# Notebook: a minibinder against a MazG domain protein

The target is the MazG nucleotide pyrophosphohydrolase domain-containing protein from Caldanaerobius.

Target sequence: MIKEMEERIDRLLIDKGFKKEWDMIYTSLSRDWGEQFAMKVLKFYLMALITSEIGEYINAVKKGLGAQEEQEEWADIFIRLMNIPILDRFDAQKAVEGKMDKNEKRPYMYGTPQEGKR

Starting design: MTYLEALETRGDDSKPIDPSQPLYRLAQELARALLGEDASDEDVDKFLRAVGRVTVYMDKRHGRAKV

This is the structural model for those sequences.
């Protein structure tokens, strides 16, 4: 489940000292530039980590490194994505389930161009 | 050059910035999108300098392997 994986990743971030470093960075930036600026910087940095892992995935595909390497790079993207809900303290599973509910209820007839045309 | 390396150039005063580098230009466009399309070049630069310094700091603390 996404919630269980989020908890595993949160433990890793704590044990490796990443969350402590985020807190120190947030505090320093907030003091100098304000809390909104600090959060934007941290989120942009976390998005940069995700972007870098996407680049690694693309490189694995380009070089034909094989299914195992591609899957490992994909997993890295997923793990980095989970840093954002941990930083921003929201429930990732609830967010994903909520969006899936909306997507499943979206009418496929909406925007179908041929229907009603004569 | 990786996207993180491009960001590090803004956070490390000893490294030259290549303003034509495609990954650095991408970072500028994304920063402008986040800050607002009316953000000045100075605002974007200040923001990316902060991001770059964070990137350099975290790399020194936790190494190049970030997974």
């Amino acid at each position: 489940m996404i919630k269980e994986m989020e908890e595993r990743i949160d433990r890793l971030l704590i044990d490796k000292g990443f969350k402590k470093e985020w807190d120190m960075i947030y505090t320093s930036l907030s003091r100098d530039w304000g809390e909104q600026f600090a959060m934007k910087v941290l989120k942009f940095y976390l998005m940069a980590l995700i972007t870098s892992e996407i680049g690694e995935y693309i490189n694995a595909v380009k070089k034909g490194l094989g299914a195992q390497e591609e899957q490992e790079e994909w997993a890295d993207i997923f793990i980095r994505l989970m840093n954002i809900p941990i930083l921003d303290r929201f429930d990732a599973q609830k967010a994903v389930e909520g969006k899936m509910d909306k997507n499943e209820k979206r009418p496929y007839m909406y925007g179908t161009p041929q229907e009603g045309k004569r | 050059m990786t996207y993180l390396e491009a960001l590090e150039t803004r956070g490390d005063d000893s490294k030259p910035i290549d303003p034509s580098q495609p990954l650095y230009r991408l970072a500028q466009e994304l920063a402008r999108a986040l800050l607002g399309e009316d953000a000045s070049d100075e605002d974007v630069d200040k923001f990316l300098r902060a991001v770059g310094r964070v990137t350099v700091y975290m790399d020194k603390r936790h190494g190049r392997a970030k997974v």

The structures here are predicted, and each verdict on binding is computed from those models; nothing was measured.

## 1. L30F, L35Q, M58A, K66Y

For the L30F, L35Q, M58A, K66Y variant, the predicted strength of binding shrank greatly against the starting design, which stayed the incumbent. Binder Met58, on helix 3, had lain against target Phe18, Glu21, Ile25 and Tyr45. Leu30, on helix 2, had met target Phe44, while Leu35 and the loop residue Lys66 had only grazed target Lys40 and Arg80. With all four mutations the model no longer settled on a way of docking. A likely contributor is M58A, since alanine is too small to cover what methionine covered, but the four were not separated.

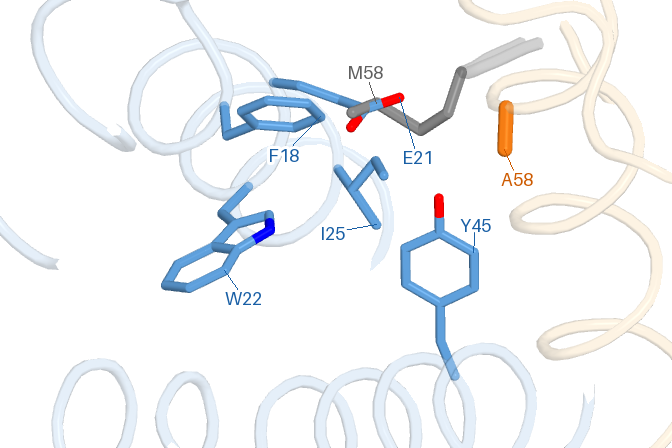
Close-up of M58A, with the old side chain in gray, the new one in orange and target residues Phe18, Glu21, Trp22, Ile25 and Tyr45 in blue. The close-ups each come from a single predicted structure, whose polar contacts are dashed; a bond that most other predictions lack is treated as absent in the text.

## 2. L4I, A31V, L34M, V54K

Under L4I, A31V, L34M and V54K, the interface with the target was predicted to become far weaker, and the starting design remained the incumbent. Leu4, on helix 1, had nestled against target Ala48, Leu49 and Ser52. On helix 2, Ala31 had touched target Phe44, and Leu34 had covered Lys40 and Phe44. Val54, on helix 3, had sat between target Ile25 and Tyr45. None of these contacts could be traced in the new model, which gave no trustworthy placement. V54K may have hurt, because it brings a positive charge to a spot where valine had met largely nonpolar surface.

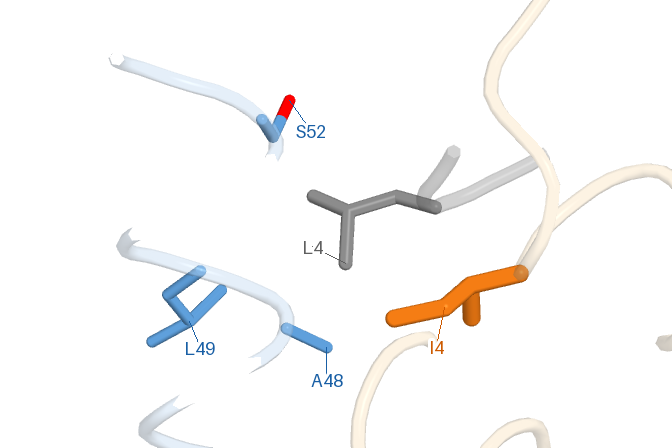
Close-up of L4I, laid onto the earlier design's pose, near target residues Ala48, Leu49 and Ser52.

## 3. Y3V, L35I, Y57W, K66R

Y3V, L35I, Y57W, K66R — predicted call: much worse than the incumbent, still the starting design. Tyr3, on helix 1, had rested on target Ala48 and Thr51; Val3 only brushed them, as expected of a smaller side chain. On helix 3, Trp57 kept the hydrogen bond to target Glu21 and the contact with Ile25 that Tyr57 had made. Ile35 grazed Lys40 just as leucine had, and Arg66 lost the faint touch on Arg80. Binder Leu7, Val51 and Arg61 picked up contacts with target Phe44, Tyr45 and Glu21, so the contacts alone do not account for so large a predicted drop.

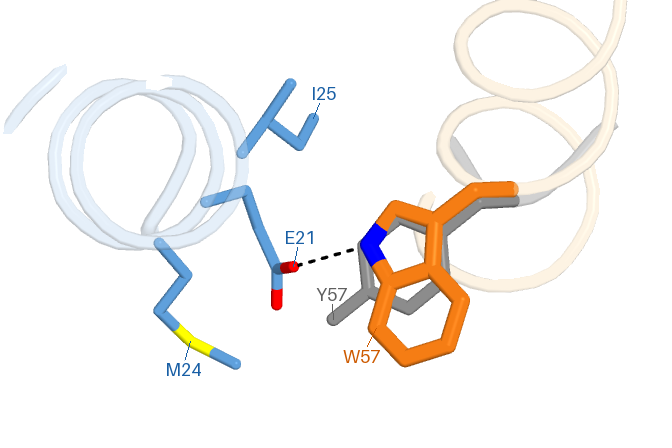
Close-up of Y57W with target residues Glu21, Met24 and Ile25.

## 4. L30F, H62F

In the L30F, H62F variant, the bond with the target was predicted to be stronger than in the starting design, so this design became the incumbent. Near the end of helix 3, His62 had touched only target Phe18. Phe62 kept that contact and added Gly17 and Glu21. At position 30, phenylalanine met target Phe44 just as leucine had. The wider contact at 62 is a plausible reason for the gain, since phenylalanine is less polar than histidine and suits a phenylalanine neighbor. The two mutations were not tested apart, however.

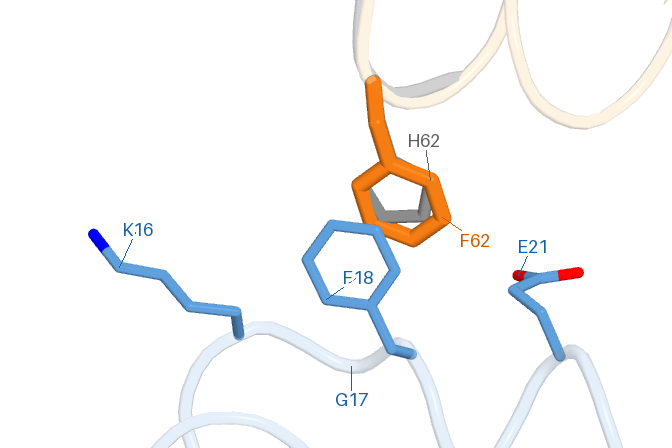
Close-up of H62F with target residues Lys16, Gly17, Phe18 and Glu21.

## 5. L4Y, L34I, L48I, Y57N

The L4Y, L34I, L48I, Y57N variant probably binds far less strongly, by prediction, than the incumbent, which was kept. Leu4 had covered target Ala48, Leu49 and Ser52; Leu34 had met Lys40 and Phe44; and Leu48, on helix 3, had also leaned on Phe44. Tyr57 had joined a hydrogen bond to target Glu21 with contact against Ile25. The new model offered no dependable docking, so the fate of each contact is unknown. Y57N may have contributed, as asparagine is small and polar and has no ring to set against isoleucine.

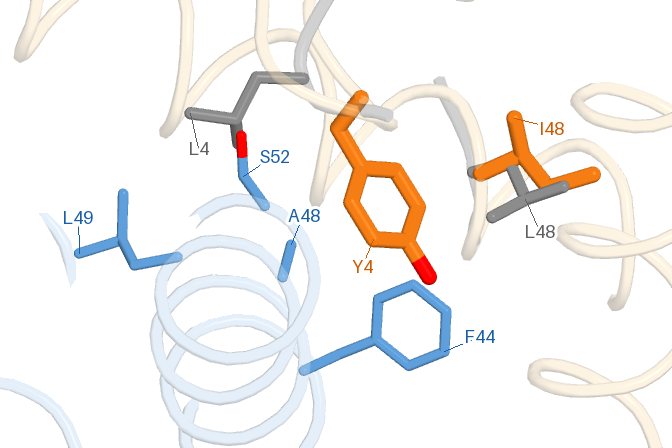
Close-up of L4Y and L48I, laid onto the earlier design's pose, with target residues Phe44, Ala48, Leu49 and Ser52.

## 6. L4Y, F62L

For the L4Y, F62L variant, the predicted strength of binding shrank greatly, and the L30F, H62F design stayed the incumbent. Tyr4 still reached target Ala48, Leu49 and Ser52, the same three residues as leucine. Leu62 kept target Phe18 but let go of Gly17 and Glu21. Binder Leu7 and Val51 gained contacts with target Phe44 and Tyr45. The smaller, ringless side chain at 62 may explain part of the fall, though L4Y came with it and could also have done harm that the contacts do not show.

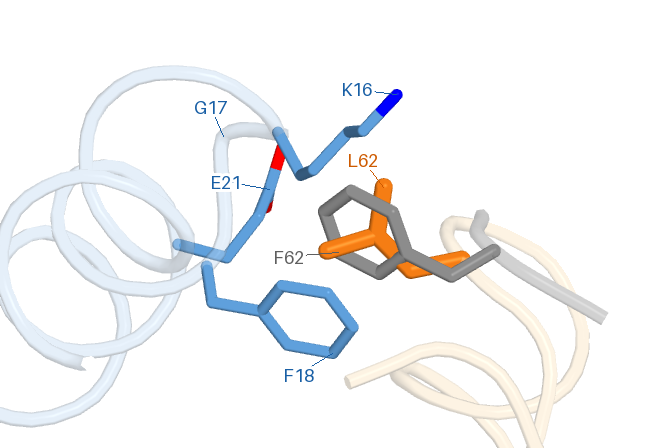
Close-up of F62L with target residues Lys16, Gly17, Phe18 and Glu21.

## 7. F47H, V54T

Under F47H and V54T, the interface with the target was predicted to become far weaker, and the incumbent held. Phe47, on helix 3, had filled a patch made by target Phe37, Lys40, Val41 and Phe44. Val54, further along the same helix, had met target Ile25 and Tyr45. Neither set of contacts could be read from the new model, whose docking was too uncertain. Both mutations put a more polar side chain on mostly nonpolar target surface, which probably suited it poorly. Which one mattered more cannot be told.

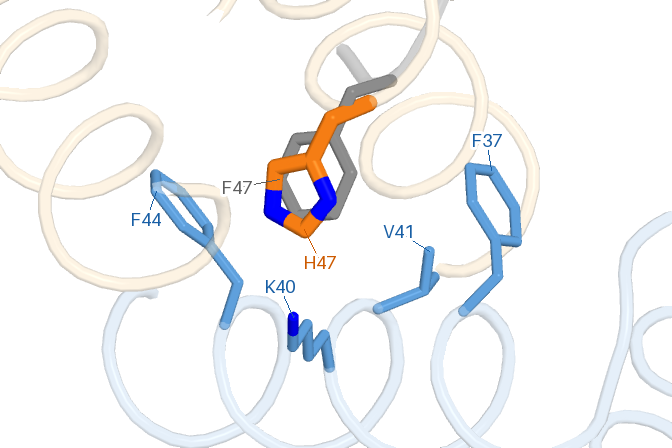
Close-up of F47H with target residues Phe37, Lys40, Val41 and Phe44.

## 8. F30Y, L34W

F30Y, L34W — predicted call: no real difference, so the incumbent was left in place. Tyr30 sat against target Phe44 as phenylalanine had. Trp34 gave up leucine's side-chain contact with target Lys40, but its own side chain hydrogen-bonded to the backbone of that residue; it also reached Lys43 and stayed on Phe44. Binder Lys66 came to rest on target Arg80. Tryptophan is large and can both hydrogen-bond and cover nonpolar surface, so its gains may simply have offset what leucine supplied.

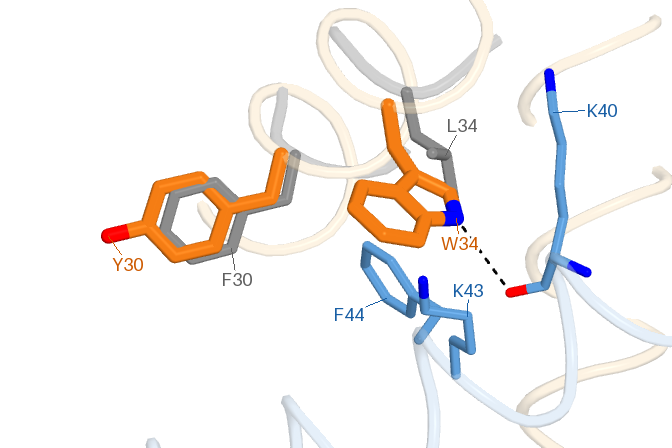
Close-up of L34W and F30Y with target residues Lys40, Lys43 and Phe44.

## 9. R10Y, D13P, R64N, A65E

In the R10Y, D13P, R64N, A65E variant, the bond with the target was predicted to be stronger than in the incumbent, and this design took over that role, with L30F and H62F still aboard. Ala65, in the loop after helix 3, had barely reached target Arg80; Glu65 formed a salt bridge with target Lys16. Positions 10, 13 and 64 had no lasting contact with the target before or after. Binder Leu7 gained contact with target Phe44. The pairing of opposite charges at 65 is the clearest candidate for the improvement, but no variant isolated it.

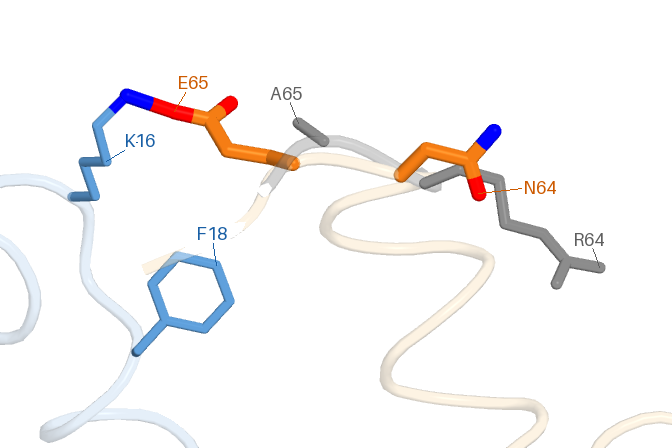
Close-up of A65E and R64N with target residues Lys16 and Phe18.

## 10. L4A, A31R, F62W, K66R

The L4A, A31R, F62W, K66R variant probably binds far less strongly, by prediction, than the incumbent from design 9, which was retained. In that incumbent, Lys66 formed salt bridges with target Glu53 and Asp76, Phe62 covered Gly17, Phe18 and Glu21, Leu4 held Ala48, Leu49 and Ser52, and Ala31 touched Phe44. The altered design could not be docked with any certainty. A31R may have contributed, by replacing a small nonpolar residue with a long, charged one beside phenylalanine. K66R kept the positive charge, so loss of charge there is not the explanation.

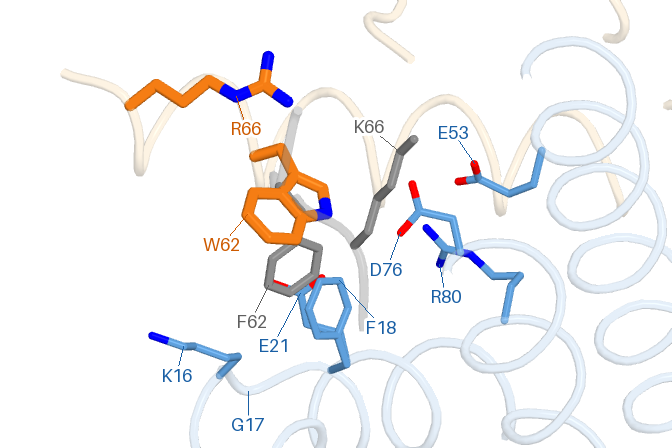
Close-up of F62W and K66R with target residues Lys16, Gly17, Phe18, Glu21, Glu53, Asp76 and Arg80.

## 11. F47A, Y57L

For the F47A, Y57L variant, the predicted strength of binding shrank greatly, and the incumbent was unchanged. Ala47 kept only target Phe37, losing the Lys40, Val41 and Phe44 contacts made by phenylalanine. Leu57 still lay against target Glu21 and Ile25, but tyrosine's hydrogen bond to Glu21 was gone. Binder Phe30 gained target Met47, while Arg61 lost its packing on Glu21. Alanine is far smaller than phenylalanine, so an underfilled patch around position 47 is a reasonable inference, with the lost hydrogen bond a possible second cost.

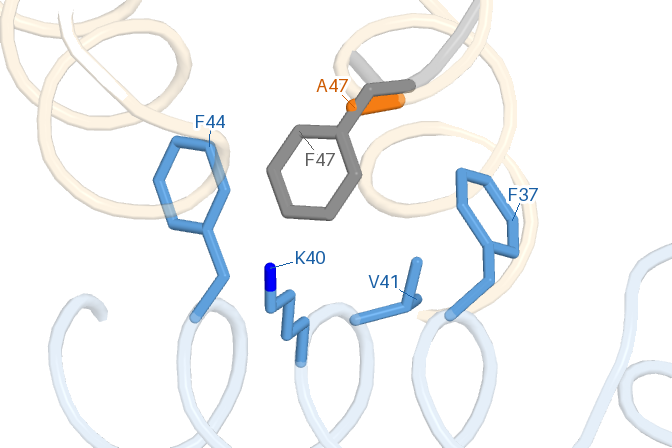
Close-up of F47A with target residues Phe37, Lys40, Val41 and Phe44.

## 12. L34W, D59E

Under L34W and D59E, the interface with the target was predicted to become neither clearly stronger nor weaker, and the incumbent stayed. Trp34 kept leucine's contacts with target Lys40 and Phe44, added Lys43, and hydrogen-bonded through its side chain to the backbone of Lys40. Position 59, on helix 3, had no lasting target contact with either acid. Binder Leu4 lost its touch on target Ser52. Tryptophan's extra contacts evidently brought no predicted net gain; the small loss at Leu4 may have offset them.

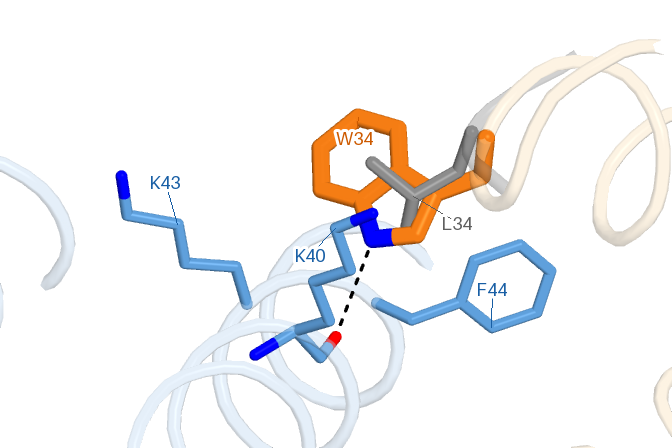
Close-up of L34W with target residues Lys40, Lys43 and Phe44.

## 13. A31V, L35I, F62W, E65S

A31V, L35I, F62W, E65S — predicted call: much worse, with the incumbent kept. Glu65 had held its salt bridge to target Lys16, and Phe62 had covered Gly17, Phe18 and Glu21. Ala31 had met target Phe44, and Leu35 had only skimmed Lys40. No reliable arrangement emerged with the four mutations in place. Serine carries no charge to pair with Lys16, so E65S probably cost something, but the share due to each mutation is unknown.

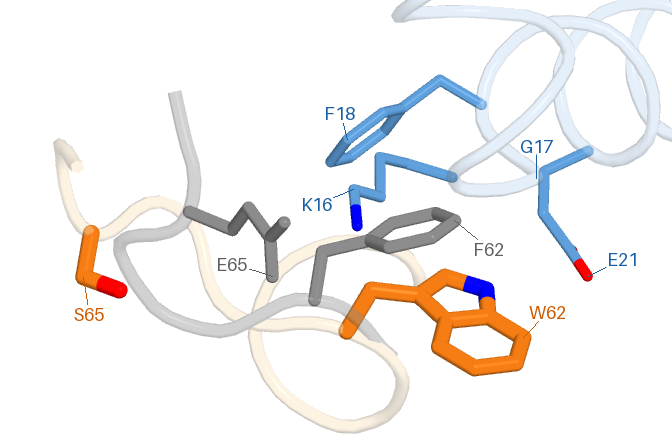
Close-up of F62W and E65S with target residues Lys16, Gly17, Phe18 and Glu21.

## 14. F47I, A50T, V51L, T55M

In the F47I, A50T, V51L, T55M variant, the bond with the target was predicted to be far weaker than in the incumbent, which remained. All four positions lie on helix 3. Ile47 kept target Phe37 and Val41 but lost Lys40 and Phe44. Thr50 held Phe37 and added Leu29 and Val41; Leu51 traded Val41 for Tyr45 while keeping Phe44; Met55 stayed on Tyr45. The new contacts did not rescue the design. Isoleucine has no aromatic ring and covered less of the patch than phenylalanine, which may be part of the reason.

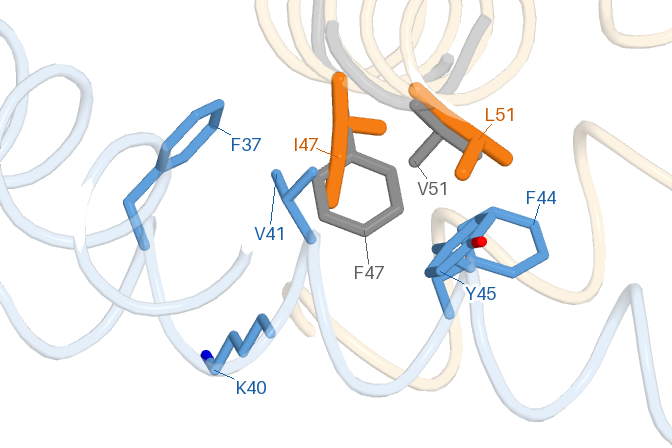
Close-up of F47I and V51L with target residues Phe37, Lys40, Val41, Phe44 and Tyr45.

## 15. Y3F, M58N

The Y3F, M58N variant probably binds far less strongly, by prediction, than the incumbent, which was carried on. Tyr3 had rested on target Ala48 and Thr51, and Met58 on Glu21, Ile25 and Tyr45. The model found no convincing placement for the mutated design. Y3F removes only a hydroxyl group, whereas M58N puts a shorter, polar side chain where methionine had met isoleucine and tyrosine. The second change looks the more likely problem, though the pair was not split.

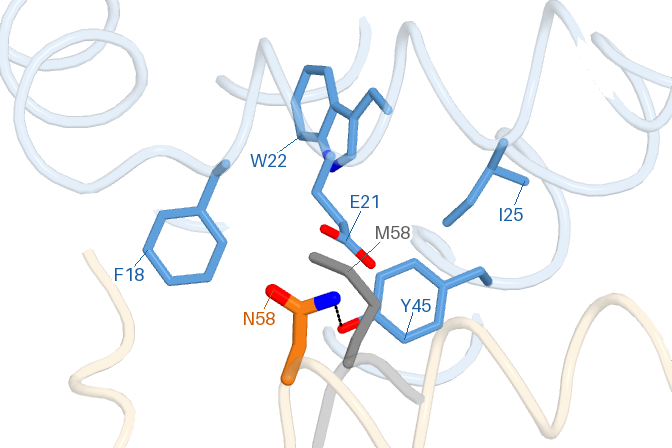
Close-up of M58N with target residues Phe18, Glu21, Trp22, Ile25 and Tyr45.

## 16. A27I, Y57K, K66E, V67S

For the A27I, Y57K, K66E, V67S variant, the predicted strength of binding shrank, and the incumbent was kept. Ile27, on helix 2, made fuller contact with target Phe44 than alanine had. Lys57 exchanged tyrosine's hydrogen bond to Glu21 for a salt bridge, but lost Ile25. At the chain's end, Lys66 had paired with target Glu53 and Asp76, and Val67 had covered Leu12, Leu13, Lys16 and Phe18 while its backbone hydrogen-bonded to Asn83. Both mutated residues came away from the target. K66E places a negative charge near two acids, so repulsion is a likely factor.

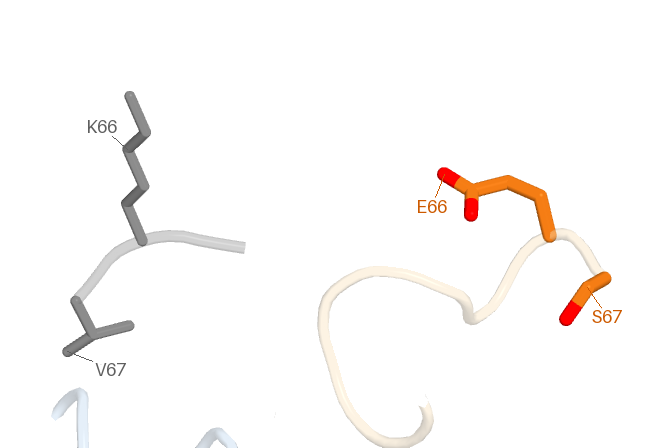
Close-up of V67S and K66E, with the old binder laid onto the new pose and no target residue close enough to be drawn.

## Final design

The best design was the one from design 9, carrying L30F, H62F, R10Y, D13P, R64N and A65E. Its binding was predicted to be far stronger than that of the starting design.

Final design: MTYLEALETYGDPSKPIDPSQPLYRLAQEFARALLGEDASDEDVDKFLRAVGRVTVYMDKRFGNEKV

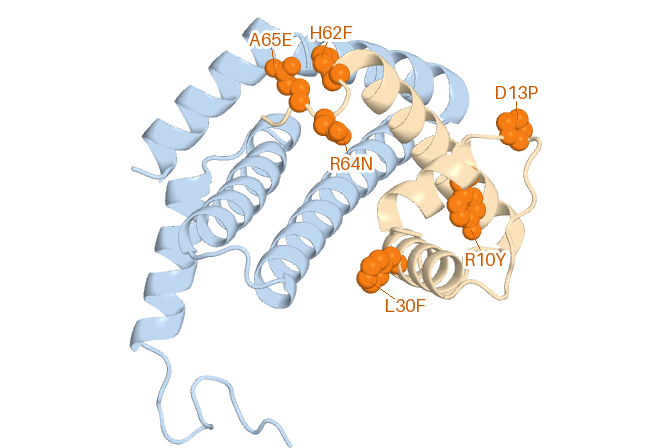
The whole final complex, with the target in pale blue, the binder in pale orange and the side chains that differ from the start as orange spheres.

## What this target wants from a binder

Every design combined at least two mutations, so these lessons are leanings within the predictions, not separate proofs.

The predictions favor a nonpolar core on helix 3. Position 47 is best supported: phenylalanine covers target Phe37, Lys40, Val41 and Phe44, and designs with histidine, alanine or isoleucine there all fell far. Val54 and Met58 face Ile25 and Tyr45, where polar replacements, or a cut to alanine at 58, appeared only in failed designs. Tyr57 combines a hydrogen bond to Glu21 with contact on Ile25, and no substitute tried there came with a gain.

On helix 1, leucine at 4 is the safest choice against Ala48, Leu49 and Ser52, though tyrosine kept those contacts in a design that still failed. On helix 2, an aromatic residue at 30 suits Phe44, small Ala31 is best left alone, and position 34 accepts leucine or tryptophan about equally.

At position 62, phenylalanine is favored beside Gly17, Phe18 and Glu21; leucine and tryptophan appeared only in much weaker designs. Near the chain's end, charge should complement the target: an acid at 65 for Lys16, and lysine at 66 for Glu53 and Asp76. Val67 adds nonpolar cover.

What to avoid, on these predictions, is polar or shrunken side chains in the core, a negative charge at 66, and the assumption that more contacts must mean stronger binding.